The target was nucleoid-associated protein E6J44_02560 from Chloroflexota.

Target sequence: MNMREIQKMQQDMQRKLAKMQEELESSQFTGTAGGGAVTITMNGKFEMSSVKIDPEAFNAEDIAELEVMVLAAARDAFNKANEAQERLASNVTGGMRIPGLF

Starting binder: MSEEVEKLLKKVEDLADKDPVLQEGFEGFRQEIENIAKLAKEGKASNKELADLLVKAMVKFIQEADRIPEELREEGKKIFNDMIKLYFKLMNN

In silico complex, binder last:
């Protein structure tokens, strides 16, 4: 493979990765805890965009319970986003049809 | 980030150790990953620079992937997936 072909492969790879990054940025994943008492939304790059707390599902005198729910909702959102990132990476790899792997 | 690259390098070494033909055939790719790990550990490269080097390593992997025996192909796919994930960790910092 000559230098021009290698450079083209690098450019093609960078375009595929940029497209994947755009897909991750535009995605949304919602984590919940306490039956929906806390809802946290993040994208596929793990950027949080909202936290919502249902005031009727929350006892204002029990901050420790709220802290547990926030942590659980964040973990739930993160797990969903992480799973999506892993699936997207696998789809990109499979779509390349790398010689010797397929 | 240095820790993440070292984990990738270990997976590459573990794969290469399973087959003498692969151990020789993947030398170029392994050296690229080693170079990235060294730069990340020394703090001499930005995350963008490390990501650019990782793209070159991905291309090197593709050039050498036909040396992966059939029984190790799934492990090879996992390594390539891990490079994609590492790339996004570098680009998100």
């Amino acid at each position: 493979m000559n230098m021009r072909e290698i450079q083209k492969m690098q450019q093609d790879m960078q375009r595929k990765l940029a497209k994947m990054q755009e897909e991750l940025e535009s995605s949304q994943f919602t984590g919940t805890a306490g039956g929906g008492a806390v809802t946290i939304t993040m994208n596929g790059k793990f950027e949080m965009s909202s936290v919502k707390i249902d005031p009727e599902a929350f006892n204002a005198e029990d901050i420790a319970e709220l802290e547990v729910m926030v942590l659980a909702a964040a973990r739930d959102a993160f797990n969903k986003a992480n799973e999506a990132q892993e699936r997207l990476a696998s789809n990109v790899t499979g779509g390349m049809r790398i010689p010797g792997l397929f | 980030m240095s820790e993440e690259v070292e984990k990738l390098l270990k997976k590459v070494e573990d794969l290469a150790d399973k087959d003498p033909v692969l151990q020789e055939g993947f030398e170029g790719f392994r050296q690229e990953i080693e170079n990235i790990a060294k730069l990340a550990k020394e703090g001499k490269a930005s995350n963008k620079e490390l990501a650019d080097l990782l793209v070159k390593a991905m291309v090197k992997f593709i050039q050498e992937a036909d040396r992966i025996p059939e029984e190790l192909r799934e492990e090879g796919k996992k390594i390539f997936n891990d490079m994609i994930k590492l790339y996004f960790k570098l680009m998100n910092n």

None of these binders was made or tested; all structures and effects on binding are predictions.

## Design 1: N81D

N81D pushed predicted binding downward. On binder helix 4, aspartate still hydrogen-bonded to target S90 and T93 as asparagine had, although binder I84 lost contact with target L17. Placing a charge against these neutral residues may have been costly.

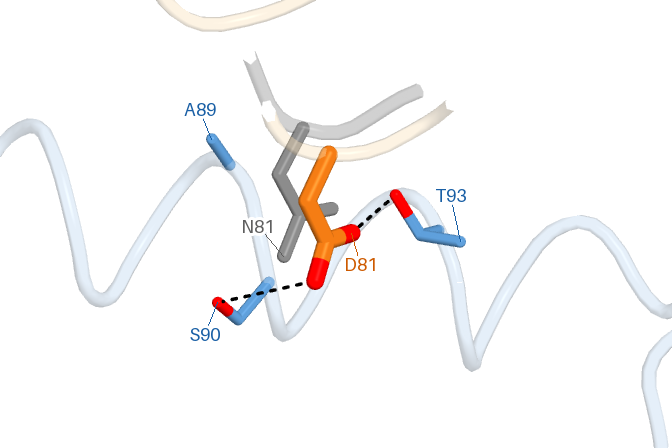
N81D beside target A89, S90 and T93, with old side chains in gray, new ones in orange and target residues in blue. In every panel, a dashed line is a polar contact in that particular model; the text goes by what most predictions agree on, which may be fewer bonds.

## Design 2: K41E, Q63M, N81E

Relative to the parent, K41E, Q63M and N81E gave an equivalent predicted binder and were not kept. Position 41, on helix 2, had no stable target contact either way. M63, on helix 3, packed against target M1 and I6, which glutamine had only grazed, while E81 lost the hydrogen bonds to target S90 and T93. Gain and loss may have cancelled.

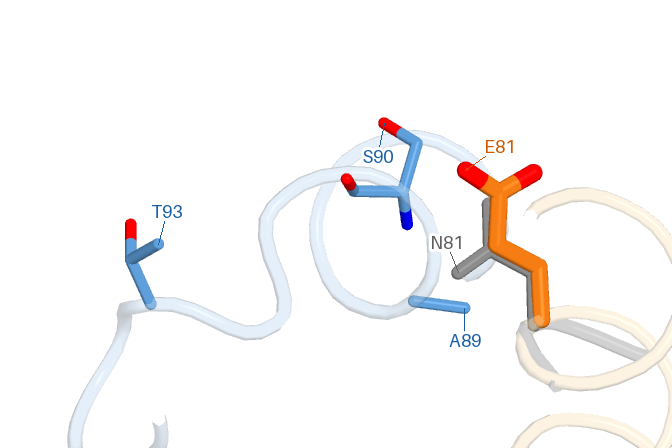
N81E with target A89, S90 and T93.

## Design 3: I68V, G76L

With I68V and G76L, the binder was predicted to bind less tightly. The shorter V68, in a loop, no longer reached target L101. L76 on helix 4 picked up that leucine, but binder R73 stopped packing against target G100. The exchange may have suited the target's tail less well.

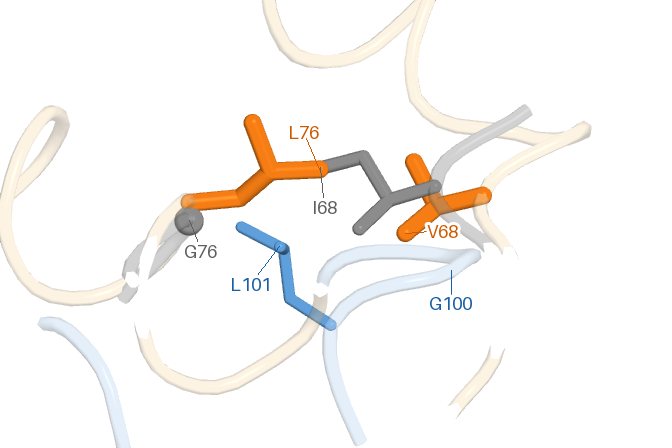
I68V and G76L with target G100 and L101.

## Design 4: K77M, N81Y, I84M

For K77M, N81Y and I84M together, modelled binding was looser. Both methionines kept their predecessors' contacts, but Y81 lay against target E86 and gave up the hydrogen bonds to target S90 and T93. Binder R73 also lost its hydrogen bond to the target G100 backbone. These polar losses plausibly contributed.

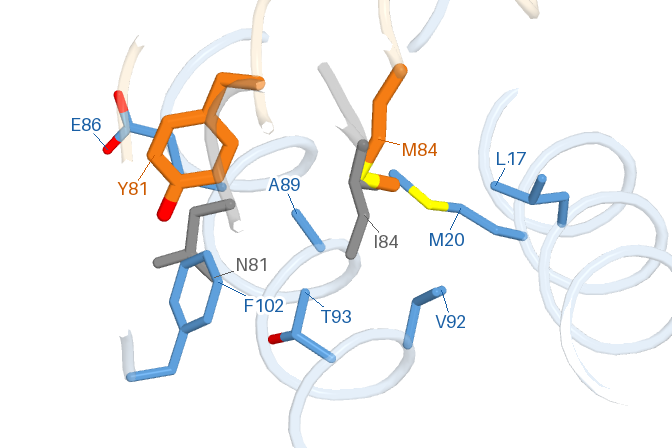
I84M and N81Y with target L17, M20, E86, A89, V92, T93 and F102.

## Design 5: F88K

F88K sent predicted binding sharply downward. F88, on helix 4, had packed against target L17, M20, Q21 and L24, a largely hydrophobic helical face that probably tolerates charge poorly. The lysine variant had no reliable pose to interpret.

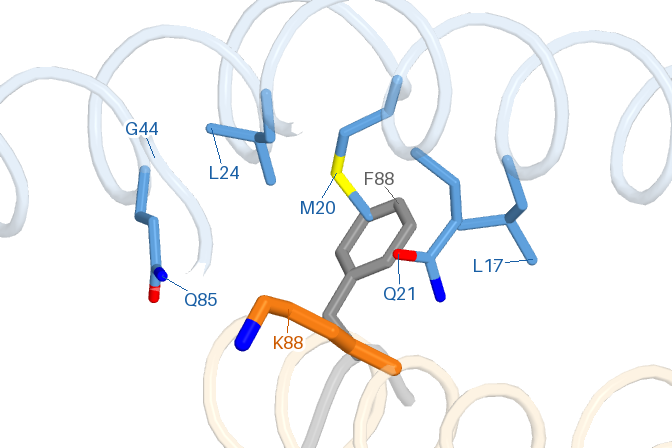
F88K with target L17, M20, Q21 and L24.

## Design 6: K77Y

Compared with the parent, K77Y made a poorer predicted binder. Lysine had lain against target L101 and F102, whereas tyrosine contacted target T93, and binder R73 also let go of target L101. A long, flexible side chain may fit this tail better than a rigid ring.

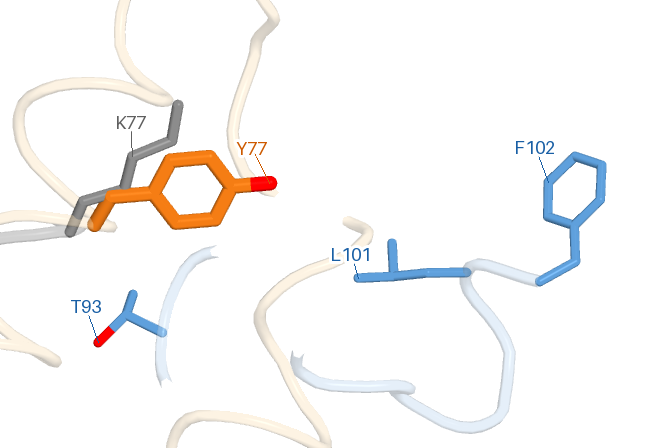
K77Y with target T93, L101 and F102.

## Design 7: D66I

With D66I, the binder was expected to bind much less tightly, and no dependable pose emerged. D66, on helix 3, had only brushed target P99 and G100, so its contacts did not explain the drop.

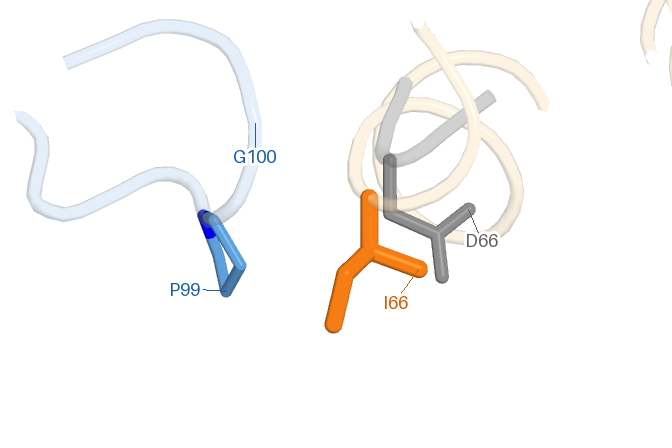
D66I with target P99 and G100.

## Design 8: R73F, F80S, I84W

As for R73F, F80S and I84W, computed binding was far looser. F73 could not make arginine's hydrogen bond to the target G100 backbone. S80 abandoned the patch of target M13, T93, M96 and I98 that phenylalanine had covered. Bulky W84 reached target M13 but lost M20 and V92. Any of these helix 4 changes could have mattered.

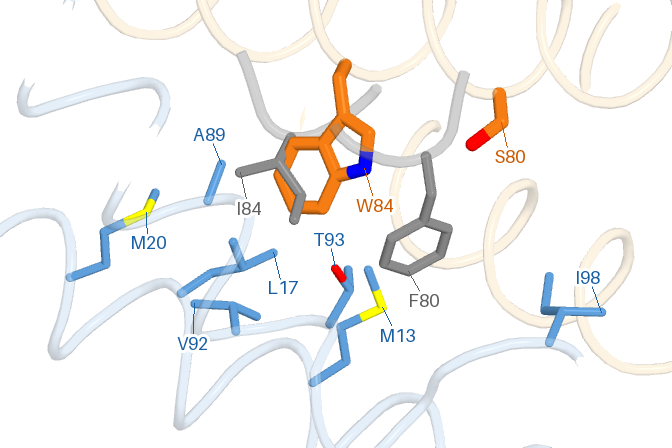
I84W and F80S with target M13, L17, M20, A89, V92, T93 and I98.

## Design 9: Y87H

Y87H moved predicted binding upward, and this design became the parent. Histidine packed against target L17, as tyrosine had. Next to it on helix 4, F88 gained target K45 and Q85 while losing M20. The smaller ring may have let its neighbour settle differently.

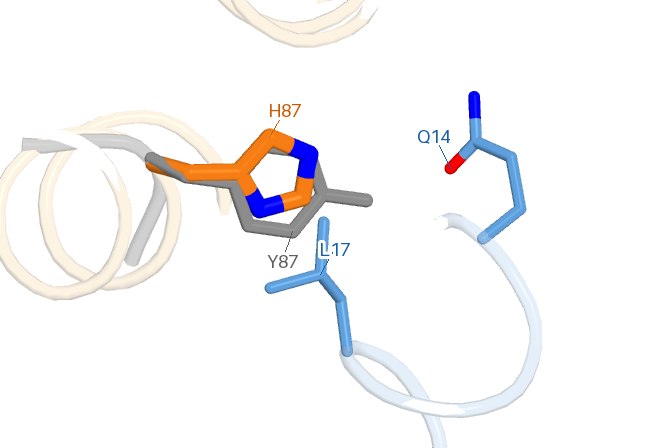
Y87H with target Q14 and L17.

## Design 10: R73L, I84S

Relative to the parent, R73L and I84S gave a weaker predicted binder. L73 kept target L101 but lost the backbone hydrogen bond to target G100. Small, polar S84 retained only target A89, leaving L17, M20 and V92. Binder N81 also lost its hydrogen bonds, so polar and hydrophobic losses may both have counted.

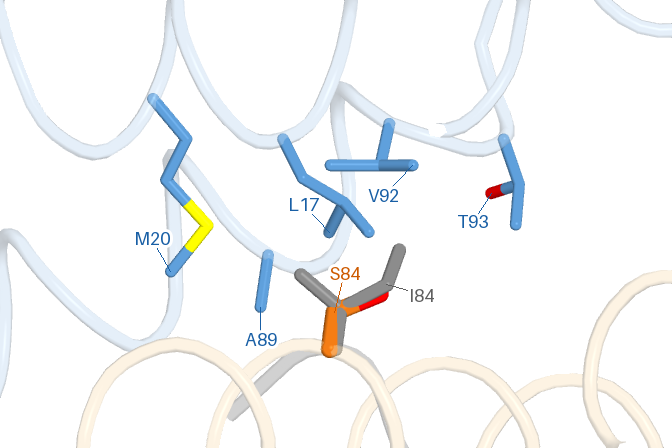
I84S with target L17, M20, A89, V92 and T93.

## Design 11: D66E

With D66E, the binder was predicted to bind about as tightly, and the parent stayed. The longer glutamate packed against target P99 to no evident benefit. Given D66I, this position may favor an acidic or polar residue.

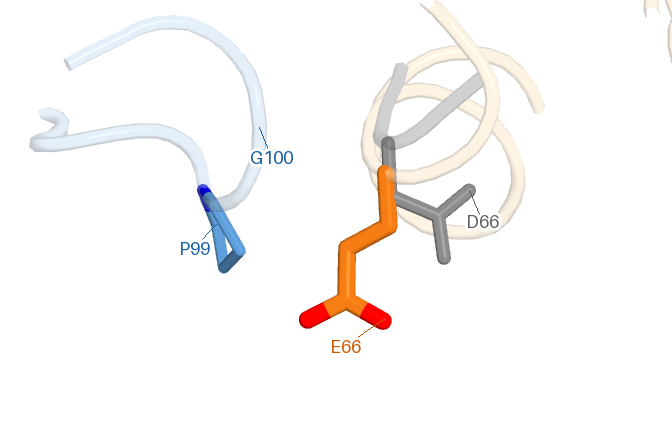
D66E with target P99 and G100.

## Design 12: I84A, K89R

For I84A with K89R, modelled binding was tighter, and both were carried forward. A84 kept target A89 and V92 but lost L17 and M20. On the same helix, K89 had made no stable contact, whereas R89 hydrogen-bonded to target N82 and Q85. Binder K85 also gained a hydrogen bond to target N82. The added polar contacts may have outweighed the lost packing, though neither mutation was tried alone.

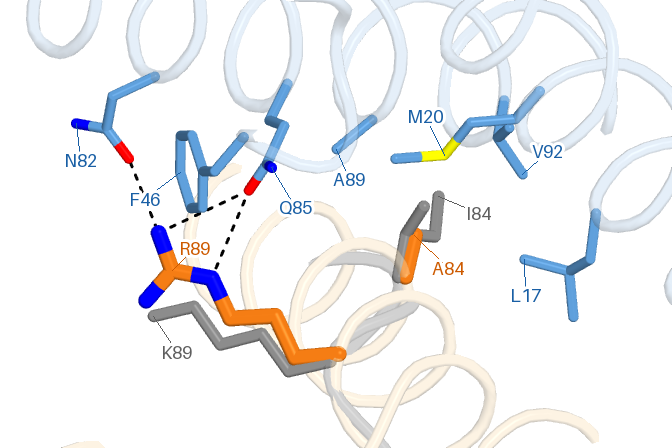
I84A and K89R with target L17, M20, N82, Q85, A89 and V92.

## Design 13: Q63M, K85L, F88M

Q63M, K85L and F88M drove predicted binding steeply downward. M63 added contact with target M1. L85 packed against target Q85 and A89 but lost lysine's salt bridge to target E86 and hydrogen bond to N82. M88 lost target Q21 and K45, and binder F61 and I68 released target L101. Removing the ring at 88 was a plausible cause, but was not isolated.

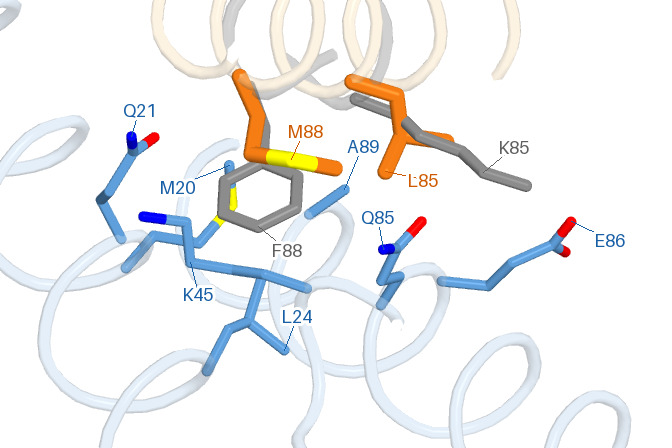
F88M and K85L with target M20, Q21, L24, K45, Q85, E86 and A89.

## Design 14: I62K, R89K

Against the parent, I62K and R89K made a much poorer predicted binder. K62, on helix 3, kept target M9 but lost I98, bringing a charge to a hydrophobic site. K89 lost arginine's hydrogen bonds, and binder F61 and I68 left target L101. Earlier parents had carried K89, which suggested that I62K added damage of its own.

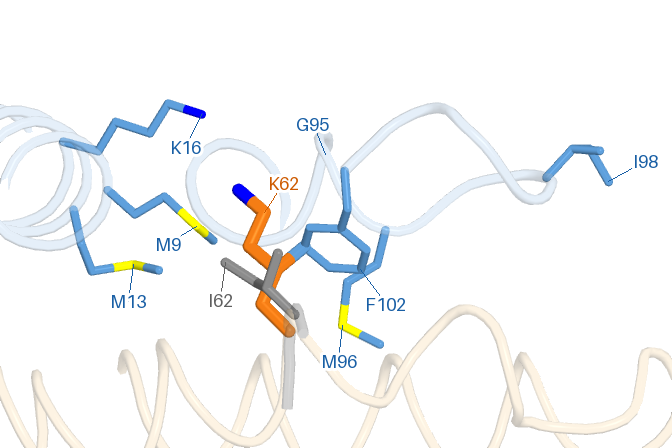
I62K with target M9, M13, M96 and I98.

## Design 15: V55Q, A84I, K85L

With V55Q, A84I and K85L, the binder was predicted to bind more tightly, and this became the parent. Q55, on helix 3, traded target Q10 for M13 and kept Q14. I84 recovered target L17 and M20 and added T93, now with R89 also present. L85 gave up the salt bridge but packed against target Q85, E86 and A89. Fuller hydrophobic packing probably helped, and K85L was evidently tolerable in this combination.

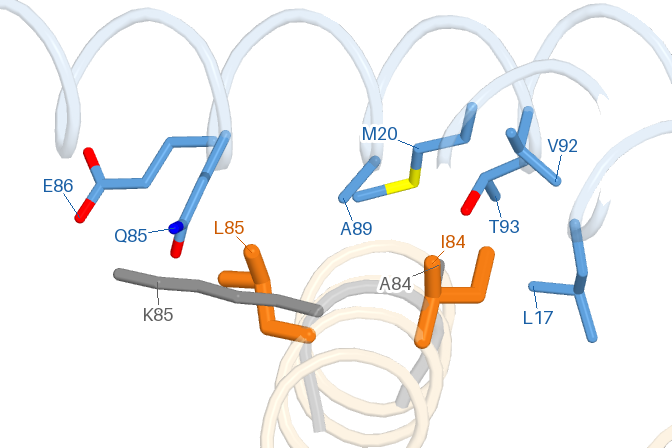
A84I and K85L with target L17, M20, Q85, E86, A89, V92 and T93.

## Design 16: F61L, F80D, R89H

As for F61L, F80D and R89H, computed binding was much looser. L61, on helix 3, no longer reached target L101. D80 hydrogen-bonded to target T93 but lost M96 and I98, leaving a charge in hydrophobic surroundings. H89 kept the hydrogen bond to target Q85 but not N82. Losing the aromatic rings probably weakened the hold on the target's tail.

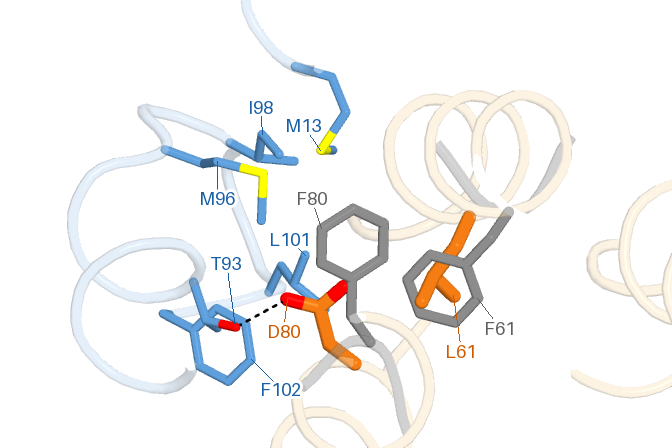
F80D and F61L with target M13, T93, M96, I98, L101 and F102.

## Design 17: A65L, G76A, N92G

A65L, G76A and N92G pushed predicted binding far downward. L65, on helix 3, packed against target L101 while binder F61 lost that contact, possibly through crowding. A76, like glycine, only skimmed that leucine. G92 removed asparagine's hydrogen bonds to target Q21 and K45 and may have loosened the end of helix 4.

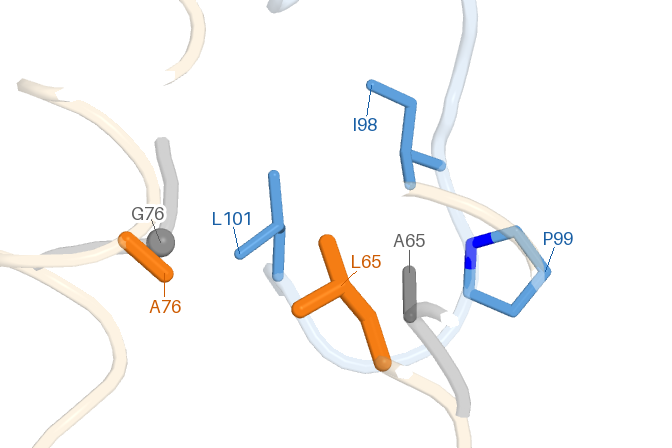
A65L and G76A with target I98, P99 and L101.

## Overall best design

Design 15 was best, differing from the start by V55Q, K85L, Y87H and K89R. Its predicted binding was far better than the starting binder's, and its interface was modelled with confidence.

Final binder: MSEEVEKLLKKVEDLADKDPVLQEGFEGFRQEIENIAKLAKEGKASNKELADLLQKAMVKFIQEADRIPEELREEGKKIFNDMILLHFRLMNN

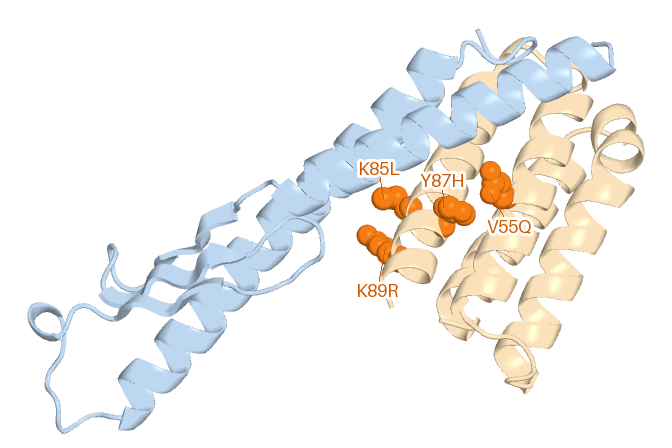
The final complex, with the target in pale blue, the binder in pale orange and side chains that differ from the start as orange spheres.

## What the target wants

The predictions favored a hydrophobic core on binder helices 3 and 4: F88 against target M20 and L24, I84 against target L17, M20, A89 and V92, F80 against target M96 and I98, and I62 against target M9 and I98. Alanine at 84 was workable alongside R89. Binder F61 and the long K77 side chain held the target's tail at L101.

Around this core, they favored hydrogen-bonding side chains: R73 to the target G100 backbone, N81 to target T93, R89 to target N82 and Q85, and N92 to target Q21 and K45. Histidine was preferred to tyrosine at 87, the only gain traced to a single mutation. Q55 and L85 were supported only in combination.

Single mutations argued against lysine at 88, isoleucine at 66, tyrosine at 77 and aspartate at 81. Less directly, the predictions disfavored charge at 62 or 80, loss of the rings at 61, 80 or 88, and added bulk at 65 or 76 beside target L101.